Mutations in a minibinder against an Anopheles SWIM-type domain-containing protein

The target was a SWIM-type domain-containing protein from Anopheles, possibly a single domain of it.

Target sequence: MNLYLDLVENNARHREKSALCEIDKTHLLELESLFGQALLSRAIGIVYGKQPITVHTTSDGQCHLLVVPGSKLGTVYKVFPAINFCACESFQDWVLRQRRQSTCKHVLAARLALILRRTKDEPLAANTCLALKQQFVSDCTK

Starting binder sequence: GPGIIFSLLVYNLKYDAGNLIELFKIVIEVAEVENDLYLLKKAKEILEAVEIENKELFNYLKSQIEKSIKIVEKRQ

In silico complex, binder last:
């Protein structure tokens, strides 16, 4: 469930023009209550890590895909910002099968990076967006 | 065995994990482009089996799946 993150994201967008966007202490306590300290700490570690989270956007602005670095060098996870899904083992086991977490660190990191504006922008061709959607479905049907 | 996509559809339908419309739209778009009638029919089965409370959303998603089924069937 990512309804709280959607609300936090909307509030951050209203503050977007005012100054530096940061997670304040009140938001950190709420996030910790929702996701637990361990998951939140891992997600924040990704957001502030050396490898950037990139946002791939089509020229018409209609398709966004985030590329989140994995723990192993060279691994990435592709996340659509509107969809609570990741191909990582934690998502499939802890979220889908066991239902012990609402999301994984990669989805949480992607959402936090958007809120904090700690992303690197990359262009995305429309036909590449379709191919990424096809890859997403293919990854999900195996 | 059941694919990850079917588990994801069931999870989002049962637990309202947010962006149900966007997930279904991607599945429908891809299935239509790939002429994947099996995926479209399974998505419809899952939608009908879970029976979400939001009747307007249910009817919208069902009609979109049915539209794509007809398009793919006509191509066959």
């Amino acid at each position: 469930m990512n309804l709280y993150l959607d609300l936090v994201e909307n509030n951050a967008r209203h503050r977007e023009k005012s100054a530096l966007c940061e997670i304040d202490k009140t938001h950190l306590l709420e996030l910790e209550s929702l996701f637990g300290q361990a998951l939140l700490s891992r997600a924040i570690g990704i957001v502030y890590g050396k490898q950037p989270i990139t946002v791939h956007t089509t020229s018409d602005g209609q398709c966004h895909l985030l590329v989140v670095p994995g723990s192993k060098l060279g691994t990435v996870y592709k996340v659509f910002p509107a969809i609570n899904f990741c191909a990582c083992e934690s998502f499939q086991d802890w979220v889908l099968r066991q239902r012990r977490q609402s999301t994984c660190k990669h989805v949480l990191a992607a959402r936090l990076a958007l809120i904090l504006r700690r992303t690197k922008d990359e262009p995305l061709a429309a036909n590449t967006c379709l191919a990424l959607k096809q890859q997403f479905v293919s990854d999900c049907t195996k | 065995g059941p694919g990850i996509i079917f588990s994801l559809l069931v999870y989002n339908l049962k637990y309202d994990a947010g962006n149900l419309i966007e997930l279904f739209k991607i599945v429908i778009e891809v299935a239509e482009v790939e002429n994947d009638l099996y995926l479209l029919k399974k998505a419809k089965e899952i939608l009908e089996a879970v029976e979400i409370e939001n009747k307007e959303l249910f009817n919208y998603l069902k009609s979109q799946i049915e539209k794509s089924i007809k398009i793919v069937e006509k191509r066959q």

All structures and binding effects described here were computed, and none was measured experimentally.

In the first trial, Ile4Leu/Glu34Thr was expected to decrease binding relative to the parent, the starting design, and was not kept. In binder helix 1, Leu4 still lay against target Phe85, Gln92 and Cys140 but lost the backbone hydrogen bond to Cys140. In helix 2, the shorter Thr34 lacked the glutamate's hydrogen bond to target Gln134. Either mutation could have been responsible.

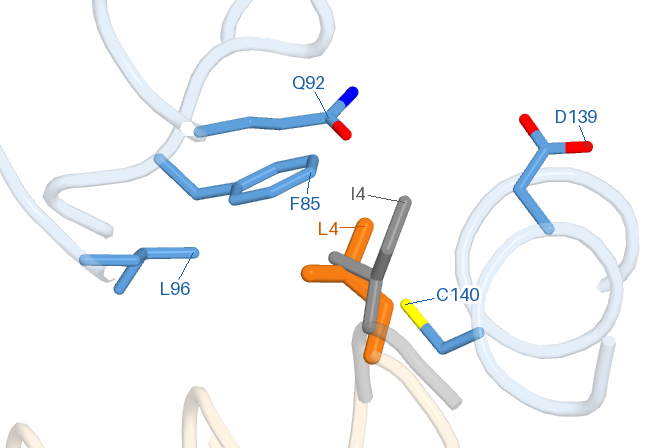
Ile4Leu near target Phe85, Gln92 and Cys140, with the old side chain gray, the new one orange and target residues blue. Each close-up shows one of several predicted models, with close polar atoms joined by dashes; the text counts only contacts that most of the models share.

The predicted grip of Ala17Ser/Leu23Ala was about as tight as before, and the parent was retained. In helix 2, Ser17 gave up only marginal contacts, while Ala23 kept target Ile83 but no longer reached Phe136. A full-sized leucine thus appeared dispensable in this background.

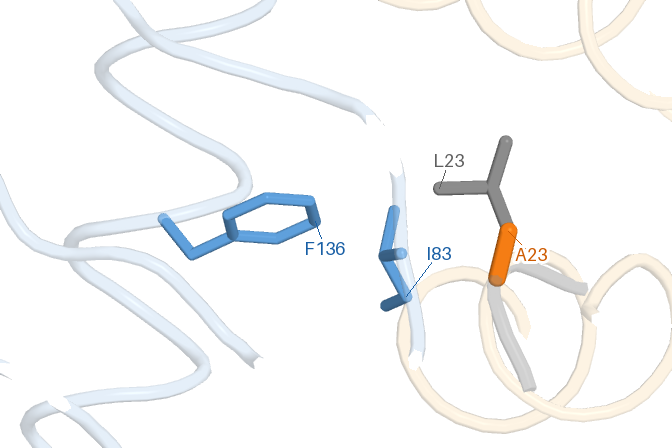
Leu23Ala with target Ile83 and Phe136.

Ile4Ala had essentially no effect on computed binding and was not adopted. Alanine lost the packing against target Phe85 and Gln92 but preserved both the contact and the backbone hydrogen bond with Cys140. Binder Gly1 gained a backbone bond to target Lys142. The isoleucine side chain seemed to contribute little.

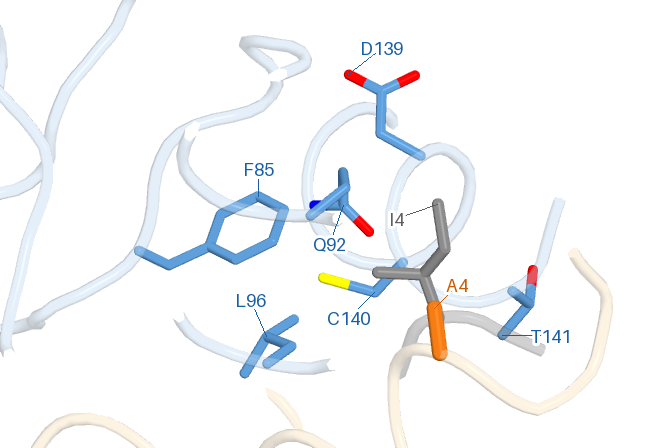
Ile4Ala with target Phe85, Gln92 and Cys140.

Asp16Tyr/Leu39Val was predicted to bind about as well as the parent, which remained in place. Neither side chain at binder loop position 16 steadily touched the target, and in helix 3 Val39 lost only a glancing contact with target Val137. The backbone bond from binder Ile4 to target Cys140 also disappeared, without evident cost.

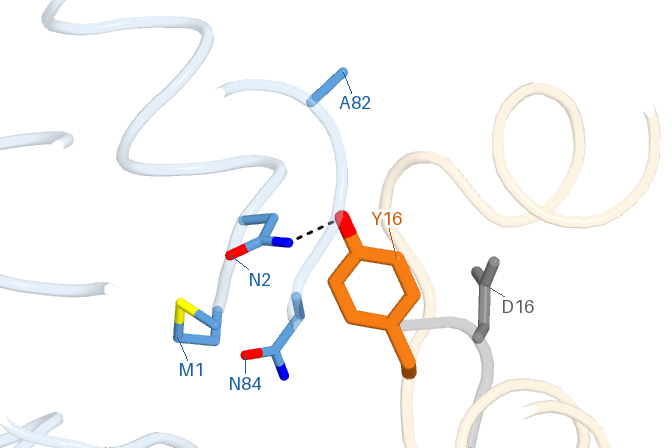
Asp16Tyr near target Met1, Asn2, Ala82 and Asn84.

With Ala17Leu/Glu29Ala, predicted affinity fell sharply, and the pair was discarded. The variant could not be placed reliably on the target, so its contacts were unknown. In the parent, Ala17 lay near target Met1, Asn2 and Asn84, and Glu29, also in helix 2, formed a salt bridge with target Lys133. Crowding by leucine and loss of the charge pair were both plausible causes.

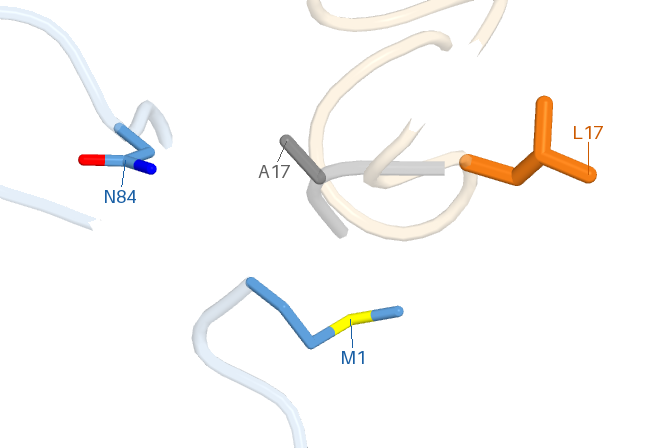
Ala17Leu near target Met1 and Asn84, with the variant laid onto the earlier design's pose.

Binding of Ile4Ala/Asp16Asn was expected to stay level with the parent, which was retained. Ala4 again held only target Cys140, and Asn16, like the aspartate, had no steady partner. Binder Tyr15 lost its hydrogen bond to target Arg99, suggesting that this bond was not essential.

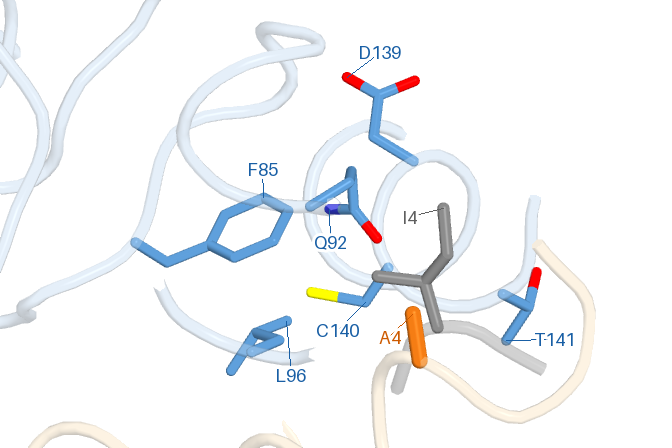
Ile4Ala with target Phe85, Gln92 and Cys140.

Leu39His loosened the predicted grip and was dropped. Histidine lost the faint contact with target Val137, and binder Ile4 lost its packing on target Phe85 and Gln92 and its backbone bond to Cys140. Each loss had been tolerated in other variants. The polar ring may have disturbed how helix 3 supported the binding helices, but the contacts did not establish this.

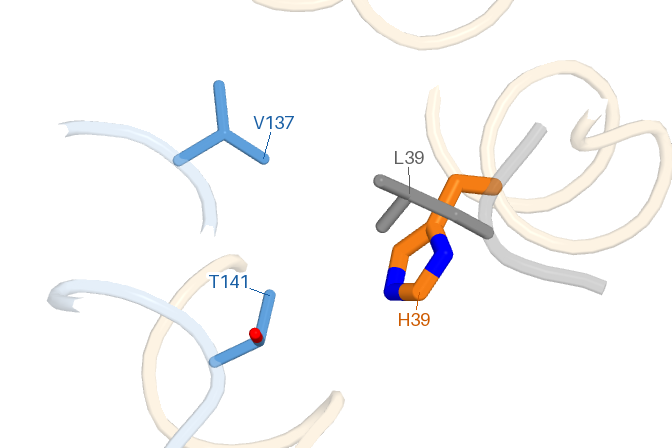
Leu39His near target Val137 and Thr141.

The computed effect of Ile26Glu was strongly unfavorable, and it was rejected. No reliable binding arrangement emerged. In the parent, Ile26 projected from the middle of helix 2 against target Phe80, Ile83, Lys133 and Phe136. Burying a carboxylate in this largely nonpolar patch probably carried a desolvation cost that the nearby lysine could not offset.

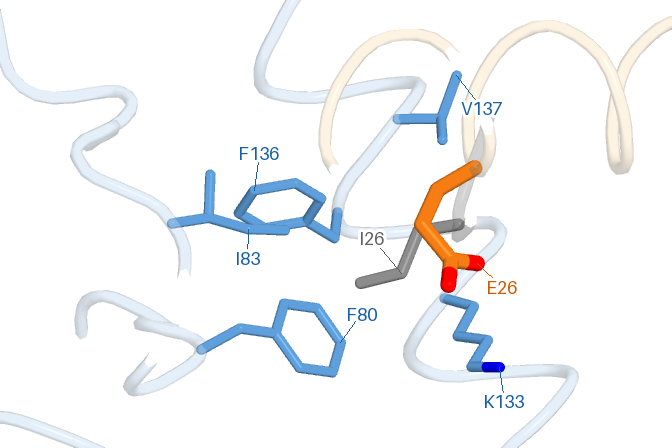
Ile26Glu with target Phe80, Ile83, Lys133 and Phe136.

Leu8Ile/Glu34Gln was predicted to be a weaker binder than the parent and was not kept. In helix 1, Ile8 retained target Phe85 and added Cys140, while binder Ile4 lost Phe85. The neutral Gln34 no longer hydrogen-bonded to target Gln134. This echoed the first trial and hinted that the glutamate mattered, although neither trial isolated it.

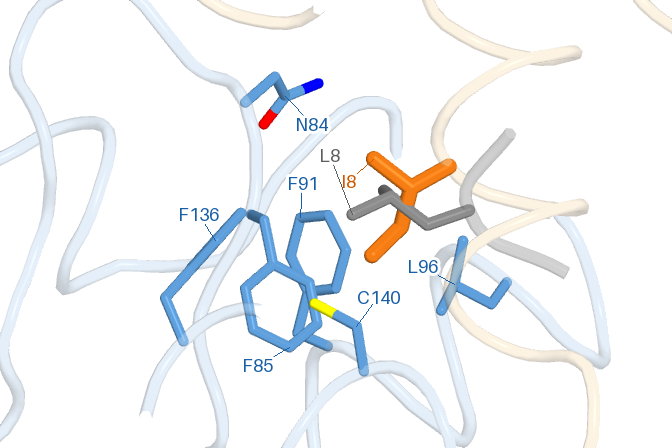
Leu8Ile with target Phe85, Cys140 and neighboring residues.

As a result of Asn12His, predicted affinity rose greatly, and this variant became the parent. Asn12 in helix 1 had only grazed target Asn84, whereas the larger imidazole rested against it. Binder Leu8 gained contact with target Leu96, Tyr11 with Arg99, and Asp16 hydrogen-bonded to Asn84, while helix 2 lost some packing on target Phe80, Ala82 and Ile83. Histidine probably filled space beside the polar loop and seated helix 1 better.

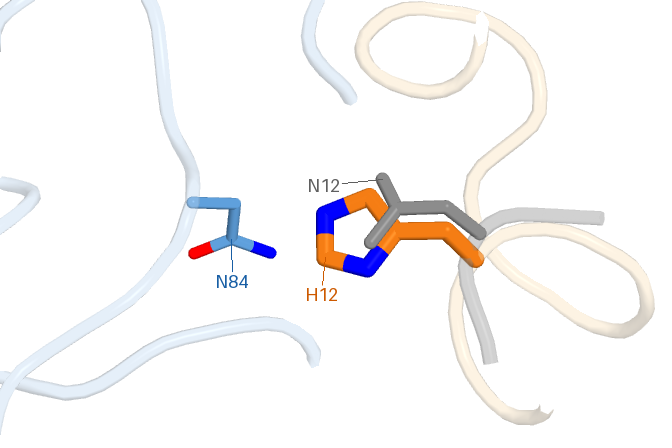
Asn12His with target Asn84.

Ile21Lys was expected to leave binding level with the new parent and was not adopted. Neither side chain at this helix 2 position made steady contact with the target, which probably explained why a charge was tolerated.

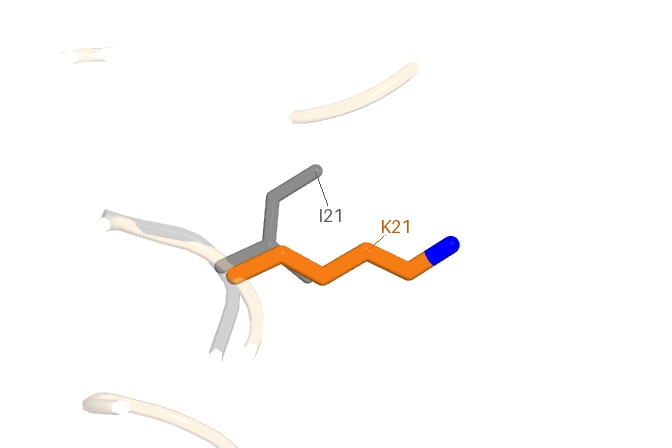
Ile21Lys, with no target residue close enough to be drawn.

The modelled grip of Asn19Gly was essentially unchanged, and the parent stood. Early in helix 2, Asn19 had hydrogen-bonded to target Asn2 and Arg111 and lain against Asn84; glycine only brushed Ala82 and Ile83. New contacts may have compensated, as binder His12 bonded to the backbone of target Asn84 and binder Glu22 and Leu23 met Ile83.

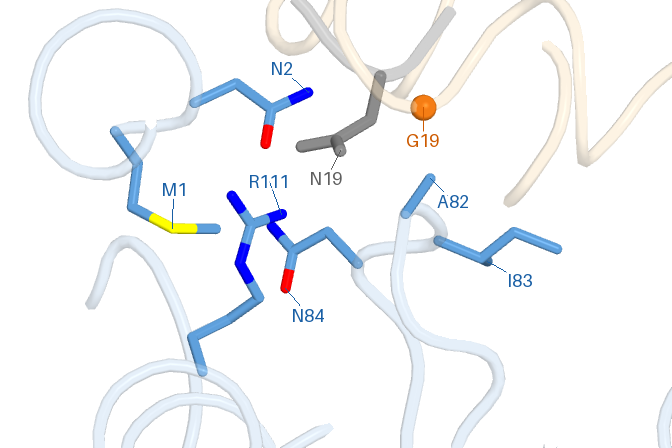
Asn19Gly with target Asn2, Ala82, Ile83, Asn84 and Arg111.

Glu22Gln had a negligible computed effect and was not carried forward. Both side chains lay against target Ala82 from helix 2, consistent with a contact that did not depend on charge.

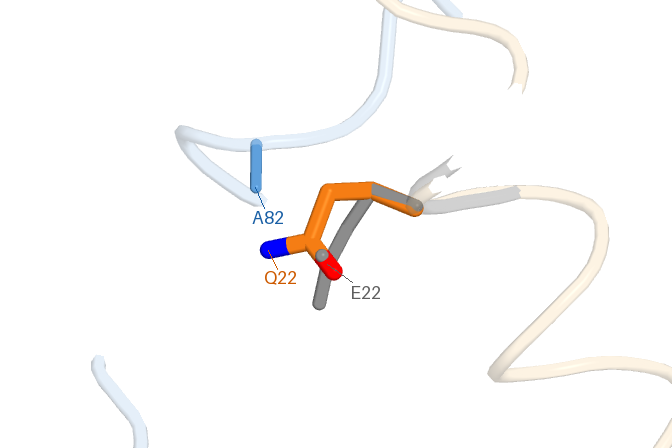
Glu22Gln with target Ala82.

Asp16Tyr/Leu23Val was predicted to bind more weakly than the parent and was set aside. Tyr16 lost the hydrogen bond to target Asn84, and Val23 touched target Ile83 in place of Phe136. Binder Leu8 also lost target Leu96, and binder Asn19 lost Asn84 and Arg111. Since alanine had earlier been tolerated at position 23, reduced size alone was an incomplete explanation.

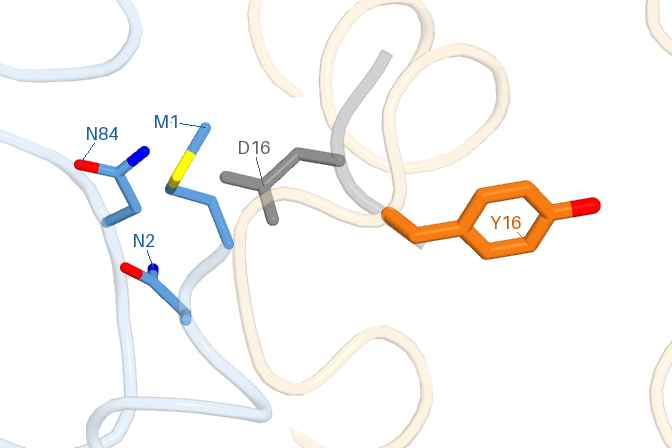
Asp16Tyr near target Met1, Asn2 and Asn84.

With Asn19Tyr, predicted affinity held, and the parent was retained. Tyrosine preserved the hydrogen bonds to target Asn2 and Arg111 and spread across Met1, Asn2, Ala82, Ile83 and Asn84. As glycine had performed similarly, extra contact at this site appeared to bring little benefit.

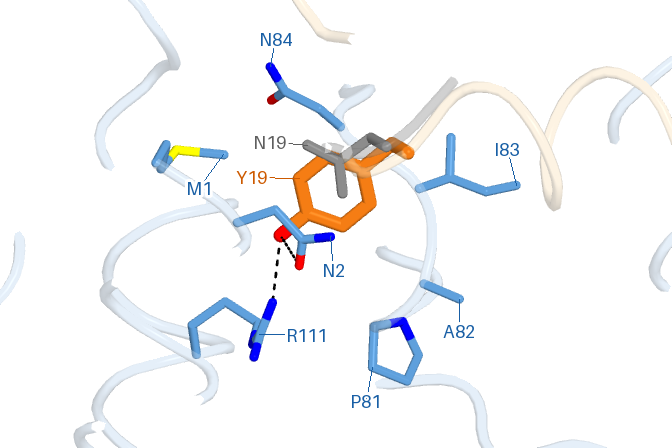
Asn19Tyr with target Met1, Asn2, Ala82, Ile83, Asn84 and Arg111.

Asp16Tyr alone was expected to bind on a level with the parent and was not kept. The hydrogen bond to target Asn84 was again lost, as were the same contacts of binder Leu8 and Asn19, but Leu23 kept target Phe136 and gained Ile83. This implicated Leu23Val in the earlier decline, at least alongside Tyr16, perhaps because β-branched valine suits a helix less well than leucine or alanine.

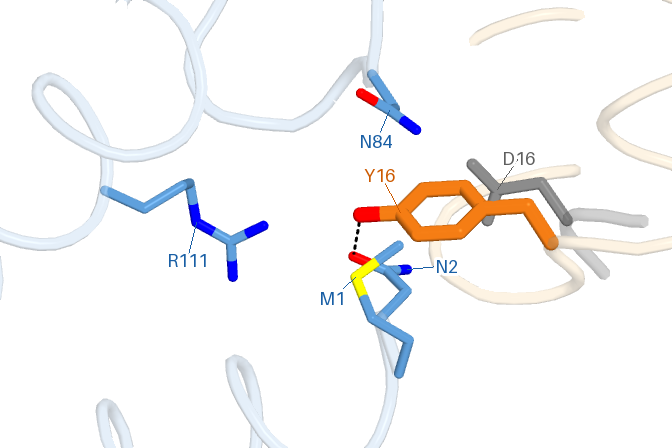
Asp16Tyr near target Met1, Asn2, Asn84 and Arg111.

Leu8Gln/Ala49Ser made the predicted grip much tighter, and this variant became the parent. Gln8 kept target Leu96 but left Phe85, and position 49 in helix 3 had no steady target contact before or after. The binder shifted: Ile4 gave up target Phe85 and Cys140, while Ile5 gained Gln92 and Lys142, including a backbone hydrogen bond to the latter. A polar residue at position 8 may have favored this reseating of helix 1, but the two mutations were not tested separately.

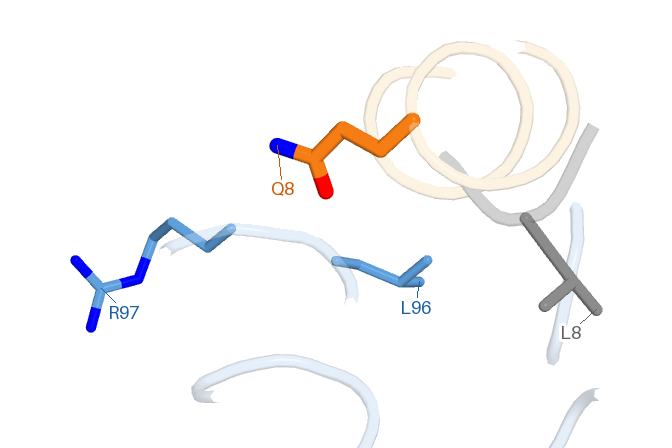
Leu8Gln near target Leu96 and Arg97, with the old binder laid onto the new pose.

The computed effect of Leu13Lys was unfavorable, and it was not retained. Leu13 in helix 1 had only skimmed target Asn84, whereas lysine hydrogen-bonded to its backbone. However, binder His12 lost its bonds to target Asn84 and the Ser102 backbone, and binder Ile5 lost target Gln92. The new bond apparently came at the expense of more useful ones.

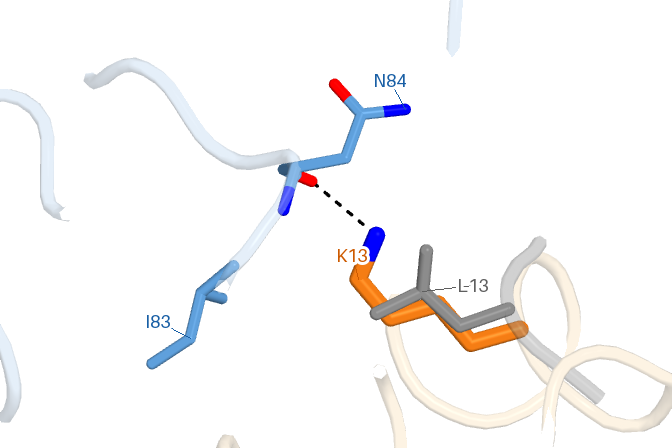
Leu13Lys with target Ile83 and Asn84.

Phe6Gln/Glu34Phe was predicted to be a far weaker binder than the parent and was rejected. In helix 1, Phe6 had covered target Cys140 and Thr141 and formed a backbone bond with Cys140; Gln6 made no steady contact. Phe34 lay against target Leu130 and Gln134 but could not supply the glutamate's hydrogen bond. The binder moved, and its Gly3 and Ile5 lost their backbone bonds to target Lys142. Either mutation could have contributed.

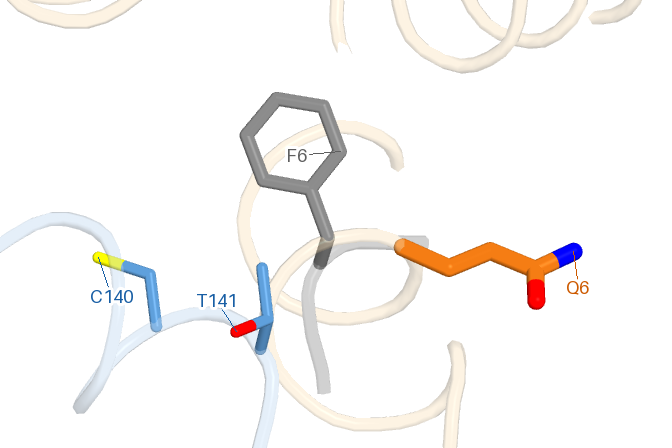
Phe6Gln with target Cys140 and Thr141.

The best design overall carried Leu8Gln/Asn12His/Ala49Ser and was predicted to bind far better than the starting design, with a confidently modelled interface.

Final binder sequence: GPGIIFSQLVYHLKYDAGNLIELFKIVIEVAEVENDLYLLKKAKEILESVEIENKELFNYLKSQIEKSIKIVEKRQ

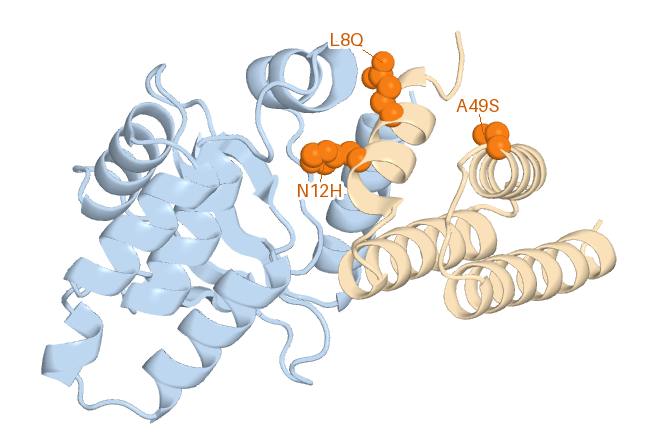
The final complex, with the target pale blue, the binder pale orange and side chains that differ from the start as orange spheres.

The predictions favored a binder that engaged this target with two helices. On helix 1, the clearest preference was for histidine at position 12, which in the final design hydrogen-bonded to target Asn84 and the Ser102 backbone and lay against Val95 and Leu96. Gln8, introduced with Ser49, was favored in an arrangement where nonpolar Ile5, Phe6 and Leu9 gathered around target Cys140 and the backbone of binder residues 3 to 6 bonded to Cys140 and Lys142. On helix 2, the predictions favored hydrophobic Ile26 against target Phe80 and Phe136, flanked by Leu23 and by Val30 on target Val137. They also supported keeping Glu29 for target Lys133 and Glu34 for target Gln134, although these were only ever changed in pairs with other positions.

Binder positions 16, 19, 21 and 22 tolerated the replacements tried, and position 4 accepted alanine, without predicted gain. The predictions argued against glutamate at position 26, lysine at 13 and histidine at 39 and, less certainly, against valine at 23, leucine at 17 and loss of the aromatic ring at 6.